The target was the PAS domain S-box protein from Natrialbaceae, and the binder was a minibinder.

Target sequence: MTDPSEDTSHVIEDAQFRLLIDKANDGLFLIDPETGQIQGANQTVCDWLGYTKDEVLDMTIFDCQTTFSEPEAWQTFVQRVRDENGVQIKNKIQTDTGSMISVEGSISVVSVDGSDYVVAIPRLLSDQE

Starting binder sequence: SEEELREKLKEIVKELVRVHKKIKEEPSQELRDKLEDIAEELEKILKDFDLDEEIRRVIKQIIIAIKVFLVNPTPEAEDFVAYVIEYAKKKFR

Predicted structure:
Amino acid sequence: MTDPSEDTSHVIEDAQFRLLIDKANDGLFLIDPETGQIQGANQTVCDWLGYTKDEVLDMTIFDCQTTFSEPEAWQTFVQRVRDENGVQIKNKIQTDTGSMISVEGSISVVSVDGSDYVVAIPRLLSDQE
Amino acid sequence: SEEELREKLKEIVKELVRVHKKIKEEPSQELRDKLEDIAEELEKILKDFDLDEEIRRVIKQIIIAIKVFLVNPTPEAEDFVAYVIEYAKKKFR
């Protein structure tokens, strides 16, 4: 079935979609539950950290926060997240200049297509920089 | 065919919009089961079709957002679902 109105609505939706993204202030990380490798990041968190998306995707969570300094501590935390069906935590993330940003957010573990992902959705706490 | 797949993806997104709106008003196991069904259907599409990487990435993000919401339906998880819905509308045109 061919719908001639689809062409116009797709263009309109694209412009509106970009505006909605600009208004969404939540960060997003997809993280490897075993290694801490950052496998996904939205532009919001990249802007907070001062890195490009390509740079963030080369990092681990150990590069941008200090709560988990070794893989074993990360893996223990991930097991807690699984056991509790998600957690809400506060953390501090480190920017490219060494500044610390206070965040709060939900952490969950999900499986997609045979792979597990840690999903972090941080929000900025009151900015005291 | 590619056209049939695009129409299937559009219908899946429409159903996701409907379920997401209803679950915001009144969560229920029936609505949670529907979200699980949507995620399973999308996972089957990932396995059954050789998709370009951009479409695969969008589908994966939809599945992740649904599963995060089902595990822990925080306001942040709800916003993530809304975000991927709008993104998917653009990509499945």

Every structure and every binding effect described here was computed; none was measured in a laboratory.

## Trial 1: Q to L at position 61

The starting design served as the first template, the best design so far, against which each mutant was compared. The edit was Q to L at position 61, on the binder's third helix, where Q61 had no lasting contact with the target. It brought a large predicted gain, and the mutant became the template. L61 itself only grazed the target's F17, too little to account for the result. The binder also settled into a shifted pose, in which its L46 rested against the target's D113 and its K60 against V112. The gain may owe more to that shift than to any single contact of the new side chain.

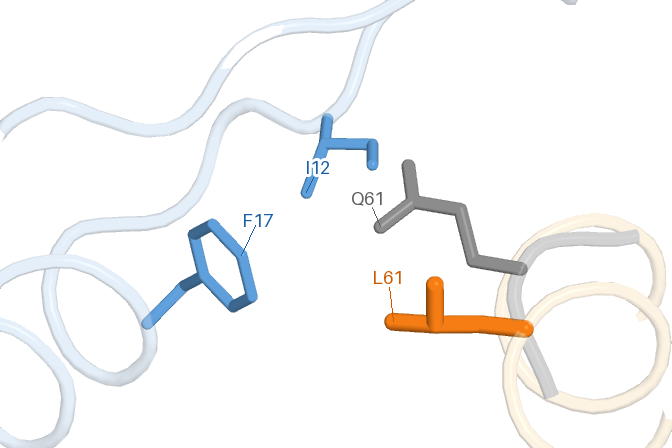
Close-up of the Q to L edit at position 61, with the old side chain in gray, the new one in orange and the target's I12 and F17 in blue. Here and below, any dashes link polar atoms that lie close in one sampled model; only those that persist from model to model count as bonds in the text.

## Trial 2: F to W at position 80

F80 sat on the binder's fourth helix, its ring against the target's L28 and I121. The edit was F to W, which kept the aromatic character but added bulk. The mutant showed a predicted loss, and the template stayed as it was. W80 still lay against both L28 and I121, so the contacts do not explain the loss. One possibility is that the larger side chain fitted less comfortably among these nonpolar residues.

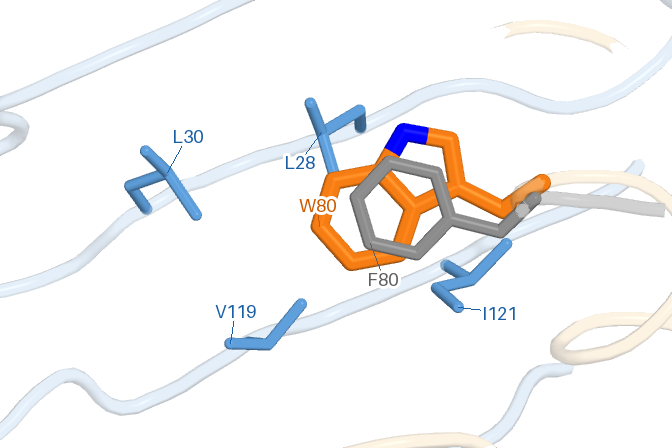
Close-up of the F to W edit at position 80, with the target's L28, V119 and I121 alongside L30.

## Trial 3: K to L at 67, E to Q at 86, K to N at 90

Three edits came together. K67, on the binder's third helix, lay along the target's V110 and hydrogen-bonded to the backbone of S111. E86 and K90, both on the fourth helix, had no lasting contact with the target. The edits were K to L at position 67, E to Q at 86 and K to N at 90. Together they gave a large predicted loss, and the template was kept. The model could not place this mutant on the target with any confidence, so no new contacts can be described. Leucine cannot form the side-chain hydrogen bond that K67 made, which may have contributed, but the three edits cannot be separated.

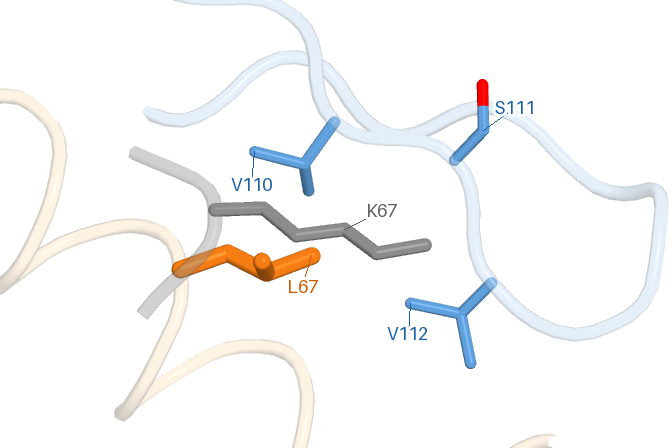
Close-up of the K to L edit at position 67, with the target's V110, S111 and V112.

## Trial 4: E to Q at position 76

E76, near the start of the binder's fourth helix, hydrogen-bonded to the target's Q88 and lay against I121 and R123. The edit was E to Q, which removed a negative charge while keeping a polar side chain of similar size. A predicted gain followed, and this mutant became the template. Q76 kept the bond to Q88, added one to the backbone of E104 and touched S106 as well as I121 and R123. Nearby, the binder's N72 gained hydrogen bonds to S108 and to the backbones of V87 and I107. A neutral amide probably suited the neighborhood of the acidic E104 better than a second carboxylate did.

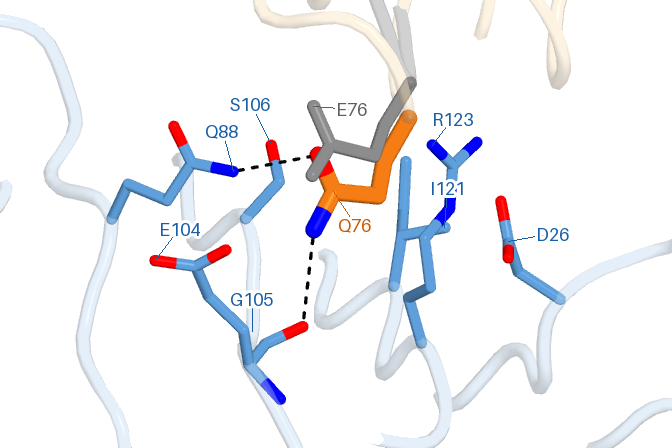
Close-up of the E to Q edit at position 76, with the target's D26, Q88, E104, G105, S106, I121 and R123.

## Trial 5: R to L at 56, A to E at 77, Y to F at 83

On the binder's third helix, R56 formed a salt bridge with the target's D113. On the fourth, A77 had slight contact with S106 and I121, and Y83 with I21 and N42. The edits were R to L at position 56, A to E at 77 and Y to F at 83. The combined mutant showed a predicted loss, so the template did not change. L56 had no lasting contact, while E77 hydrogen-bonded to S108 and F83 rested against L20 and K23. The pose moved, and the binder's V68 lost its contacts with S108 and V110. Giving up the charge pairing with D113 may have cost something, though no single edit can be blamed.

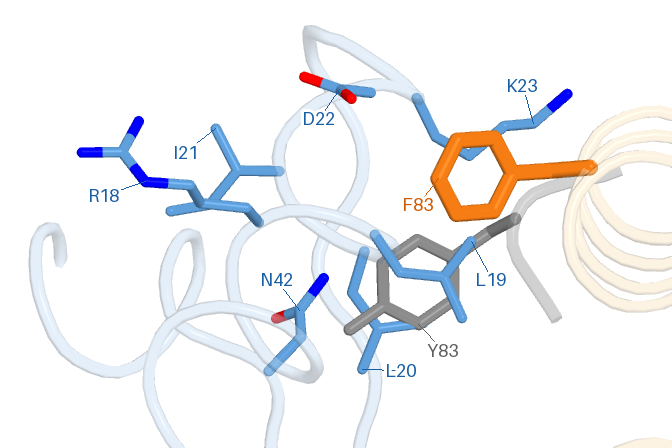
Close-up of the Y to F edit at position 83, with the target's R18, L19, L20, I21, D22, K23 and N42.

## Trial 6: E to L at position 86

E86, on the binder's fourth helix, made only slight contact with the target's F17 and I21. The edit was E to L, replacing a charged side chain with a nonpolar one. There was no meaningful predicted change, and the template was retained. L86 settled more firmly against I21 but no longer reached F17. The added nonpolar contact was probably too small to matter.

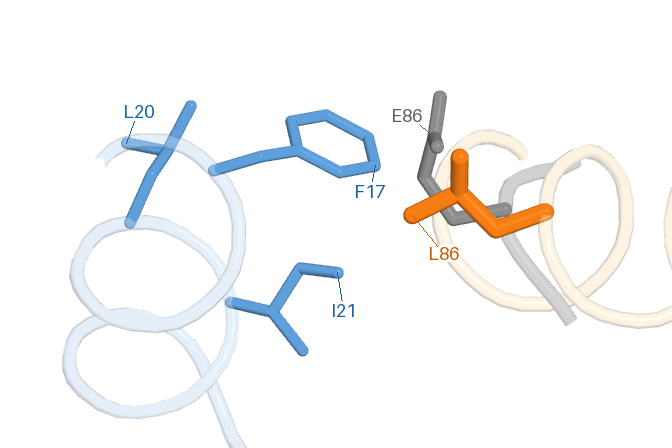
Close-up of the E to L edit at position 86, with the target's F17, L20 and I21.

## Trial 7: K to A at 60, I to L at 64, Q to Y at 76

K60, on the binder's third helix, lay against the target's V112 and formed a salt bridge with D113. I64, one turn further along, was buried among L30, V110, V112, Y117 and V119. Q76 held the contacts it had gained in trial 4. The edits were K to A at position 60, I to L at 64 and Q to Y at 76. The result was a large predicted loss, and the template stood. A60 touched only I12, L64 kept just L30 and V119, and Y76 lost both hydrogen bonds of Q76 despite broad contact with Q88, G105, S106, I121 and R123. The pose also shifted. Lost polar pairing and thinner nonpolar contact both fit the outcome, but their shares are unknown.

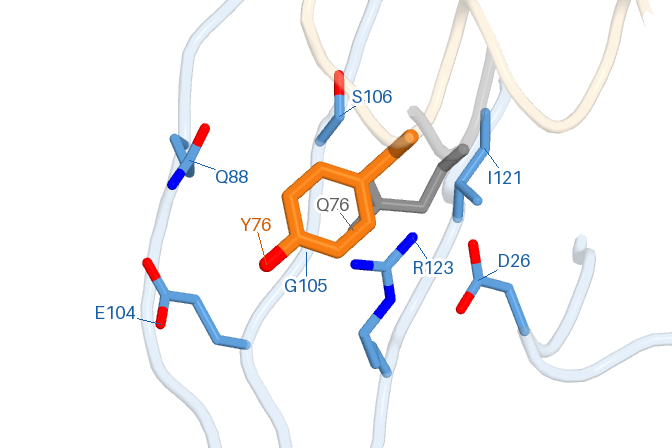
Close-up of the Q to Y edit at position 76, with the target's D26, Q88, E104, G105, S106, I121 and R123.

## Trial 8: K to V at 67, T to N at 74, E to R at 86

K67 still paired with the backbone of the target's S111 and lay along V110. T74, in the loop before the binder's fourth helix, touched Q88 and S106 and hydrogen-bonded to S106. E86 made slight contact with F17 and I21. The edits were K to V at position 67, T to N at 74 and E to R at 86. This mutant suffered a large predicted loss and was not carried forward. V67 kept V110 but not the hydrogen bond, N74 kept only its bond to S106, and R86 had no lasting contact. The binder's N72 also lost its bonds to the backbones of V87 and I107. The loss of polar contacts is a plausible cause, without showing which edit mattered most.

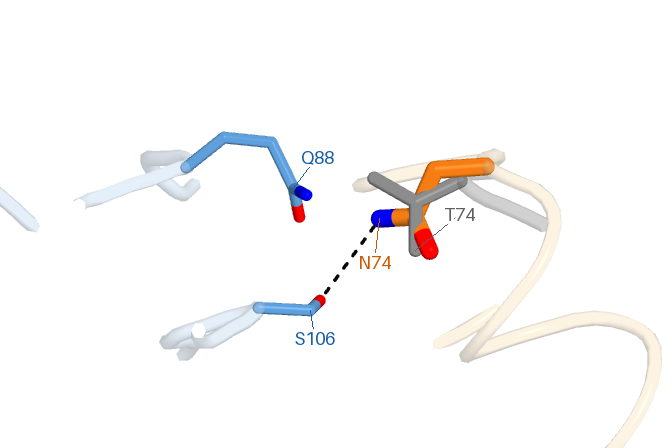
Close-up of the T to N edit at position 74, with the old binder laid onto the new pose and the target's Q88 and S106.

## Trial 9: R to E at 57, V to S at 68, Y to K at 83

R57, on the binder's third helix, had no lasting contact with the target. V68, on the same helix, lay against S108, V110 and V119, and Y83, on the fourth, only brushed I21 and N42. The edits were R to E at position 57, V to S at 68 and Y to K at 83. Together they produced a predicted gain, and the mutant became the template. E57 hydrogen-bonded to the backbones of R18 and L19 and lay against F17 and L19. S68 bonded to S108 and kept V119, while K83 bonded to the backbone of K23 and touched A24. Each new polar side chain found a polar partner, which may explain the gain, although the edits were not tested singly.

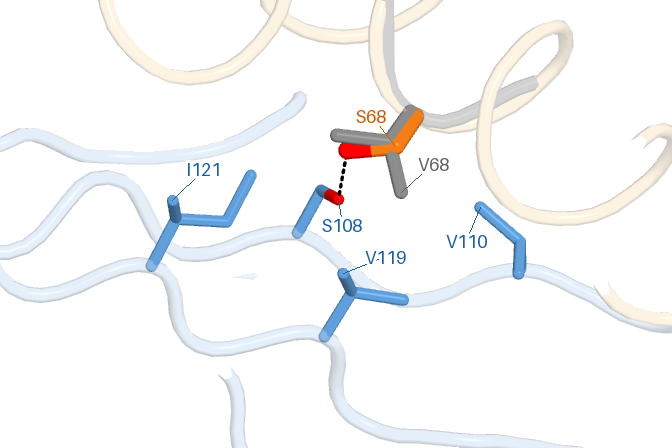
Close-up of the V to S edit at position 68, with the old binder laid onto the new pose and the target's S108, V110, V119 and I121.

## Trial 10: E to Y at position 43

E43, on the binder's second helix, had slight contact with the target's S111, V112 and D113. The edit was E to Y, exchanging a negative charge for an aromatic ring. The predicted binding was essentially unchanged, and the template remained in place. Y43 rested against D113, but the binder's L46 lost its own contact there. One contact may simply have replaced the other.

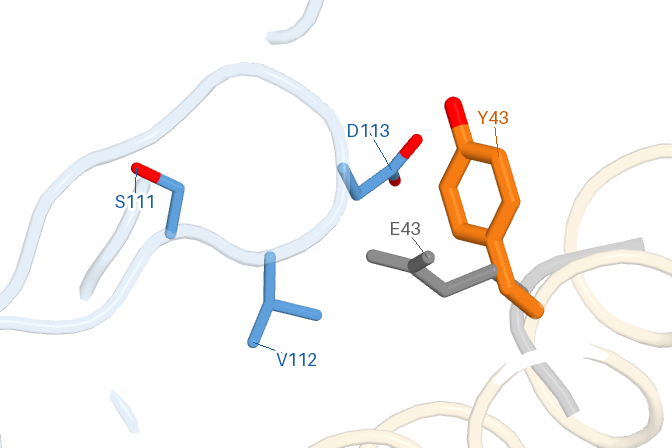
Close-up of the E to Y edit at position 43, with the target's S111, V112 and D113.

## Trial 11: D to E at position 50

D50 lay in the loop between the binder's second and third helices, without lasting contact with the target. The edit was D to E, which kept the charge and lengthened the side chain. No real change was predicted, and the template was kept. E50 had no lasting contact either, in keeping with a position outside the interface.

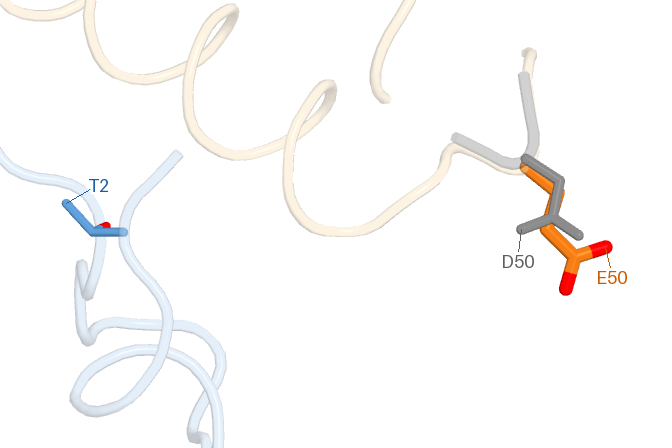
Close-up of the D to E edit at position 50, with the target's T2.

## Trial 12: I to T at position 63

I63, on the binder's third helix, lay against the target's V112. The edit was I to T, giving a smaller and more polar side chain. The mutant was predicted to bind about as well as the template, which stayed. T63 still touched V112. Around it, the binder's K60 lost its contacts with V112 and D113, including the salt bridge, while E43 gained contact with V112 and a hydrogen bond to the backbone of D113. These changes may have offset one another.

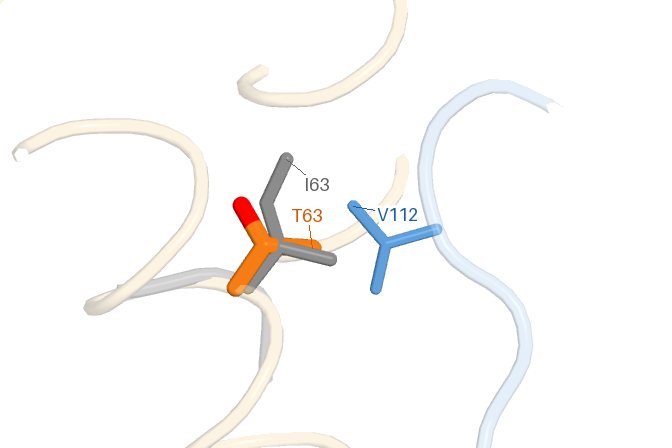
Close-up of the I to T edit at position 63, with the target's V112.

## Trial 13: I to M at position 64

By now I64 touched the target's F17, L30, V110, V112, Y117 and V119. The edit was I to M, one nonpolar side chain for another, longer and more flexible. Predicted binding held level, and the template was not replaced. M64 kept F17, L30, V112 and Y117 but lost V110 and V119. Its remaining nonpolar contact was apparently enough.

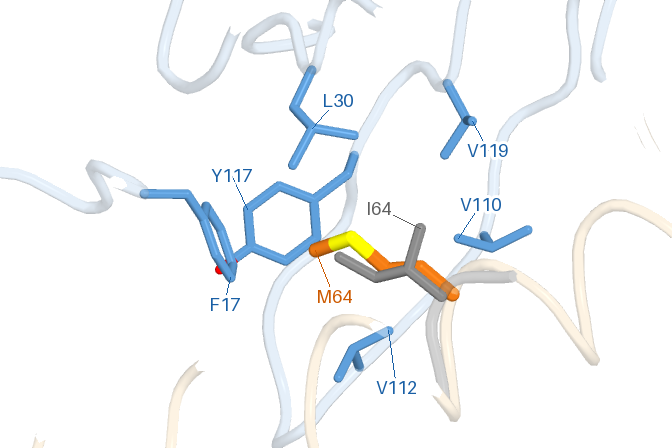
Close-up of the I to M edit at position 64, with the target's F17, L30, V110, V112, Y117 and V119.

## Trial 14: F to W at position 49

F49, in the loop after the binder's second helix, had no lasting contact with the target. The edit was F to W, a larger aromatic side chain. It made no appreciable predicted difference, so the template carried on. W49 did not reach the target either, so there was little for its extra size to affect.

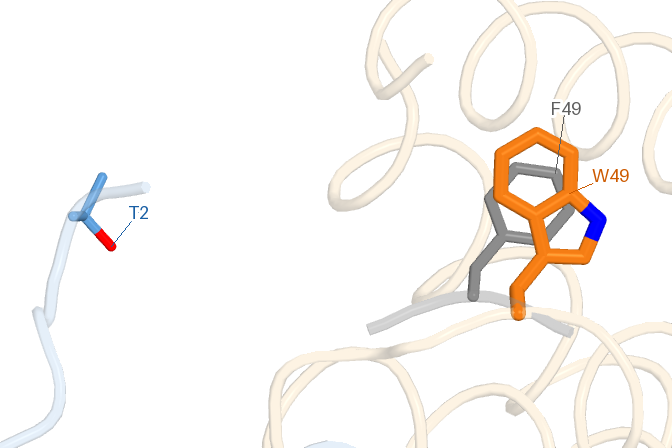
Close-up of the F to W edit at position 49, with the target's T2.

## Trial 15: F to H at 49, K to R at 60, Y to F at 87

F49 was again without target contact. K60 touched the target's F17 and V112 and formed its salt bridge with D113, while Y87, on the binder's fourth helix, lay against L19, L20 and I21. The edits were F to H at position 49, K to R at 60 and Y to F at 87. Their combined effect was predicted to be neutral, and the template did not move. H49 made no lasting contact, R60 kept F17 and V112 but lost D113, and F87 kept only L19. The contacts do not explain why these losses cost nothing.

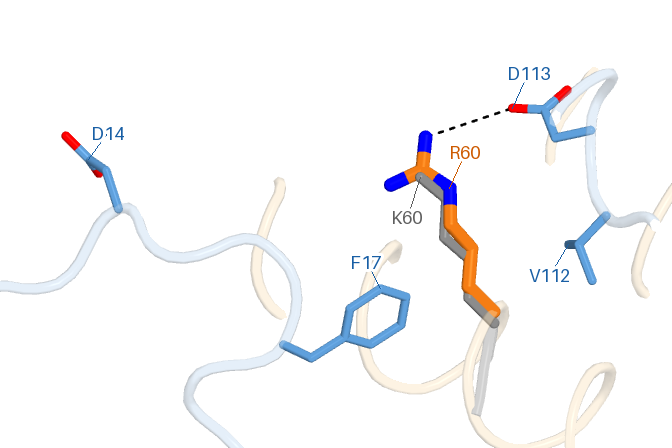
Close-up of the K to R edit at position 60, with the target's D14, F17, V112 and D113.

## Trial 16: E to D at position 53

E53, at the start of the binder's third helix, just reached the target's R18. The edit was E to D, the same charge on a shorter side chain. Predicted binding did not shift noticeably, and the template was kept. D53 had no lasting contact, probably because it was shorter, and the touch it gave up had been slight.

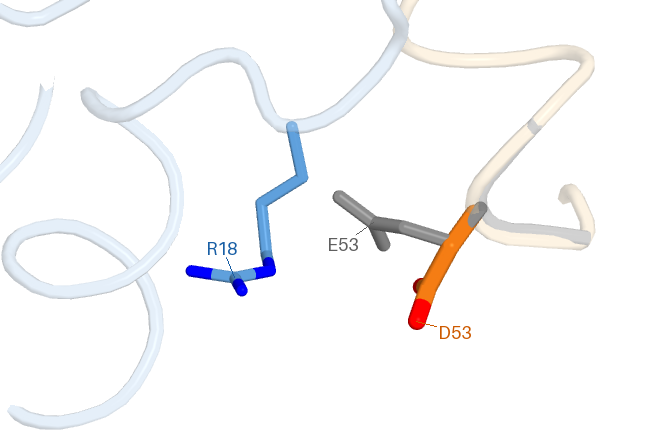
Close-up of the E to D edit at position 53, with the target's R18.

## Trial 17: D to G at position 48

D48, at the end of the binder's second helix, had no lasting contact with the target. The edit was D to G, which removed the side chain and its charge. The prediction came out level with the template, which remained. G48 made no contact either, consistent with a site away from the interface.

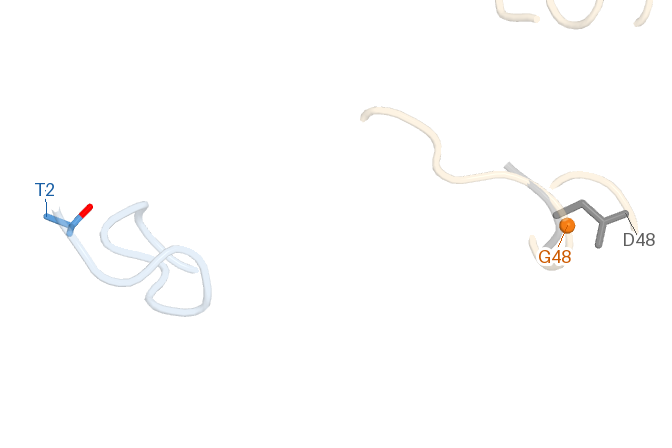
Close-up of the D to G edit at position 48, with the target's T2.

## Trial 18: P to D at position 75

P75, at the start of the binder's fourth helix, had slight contact with the target's R123. The edit was P to D, placing a negative charge near a positive one. Even so, predicted binding was about the same, and the template stood. D75 touched R123 no more firmly than P75 had, so the opposite charges apparently formed no useful pairing.

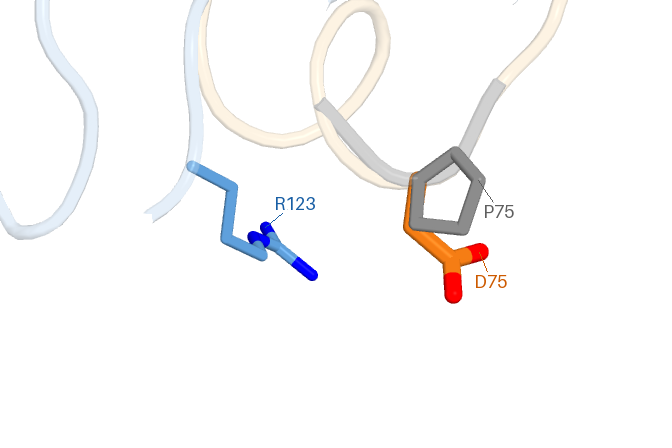
Close-up of the P to D edit at position 75, with the target's R123.

## The best design

The template from trial 9 was the overall best. It carried L61, Q76, E57, S68 and K83, and showed a large predicted gain over the starting design.

Final binder sequence: SEEELREKLKEIVKELVRVHKKIKEEPSQELRDKLEDIAEELEKILKDFDLDEEIREVIKLIIIAIKSFLVNPTPQAEDFVAKVIEYAKKKFR

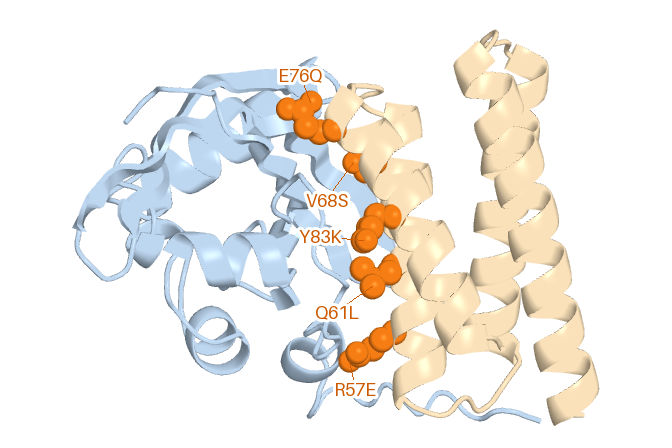
The whole final complex, with the target in pale blue, the binder in pale orange and the side chains that differ from the start as orange spheres.

## What this target wants from a binder

The predictions favor a nonpolar core ringed by well-matched polar contacts. At position 64, I or M served against the target's L30, V112 and Y117; L appeared only within a losing combination. Position 80 favored F over the bulkier W against L28 and I121. L at position 61 was the clearest single improvement, though its direct contacts explain little of it.

Around that core, polar side chains that can hydrogen-bond seem to suit the target. Q at 76 was favored over E near Q88 and E104, and Y there came only with a large combined loss. K at 67 reaches the backbone of S111; both nonpolar replacements, L and V, sat in mutants with large losses, though never alone. E at 57, S at 68 and K at 83 arrived together in a gain, so their separate worth is unknown. N72 and T74 add hydrogen bonds along the same edge.

Charge matters at the rim, less decisively. R56 and K60 both pair with D113, but the K60 pairing disappeared in two mutants without predicted cost. Positions 48, 49 and 50 lie off the interface, and the edits tried there changed little. The predictions advise against adding bulk at 80, and suggest caution about giving up hydrogen bonds at 67 and 76.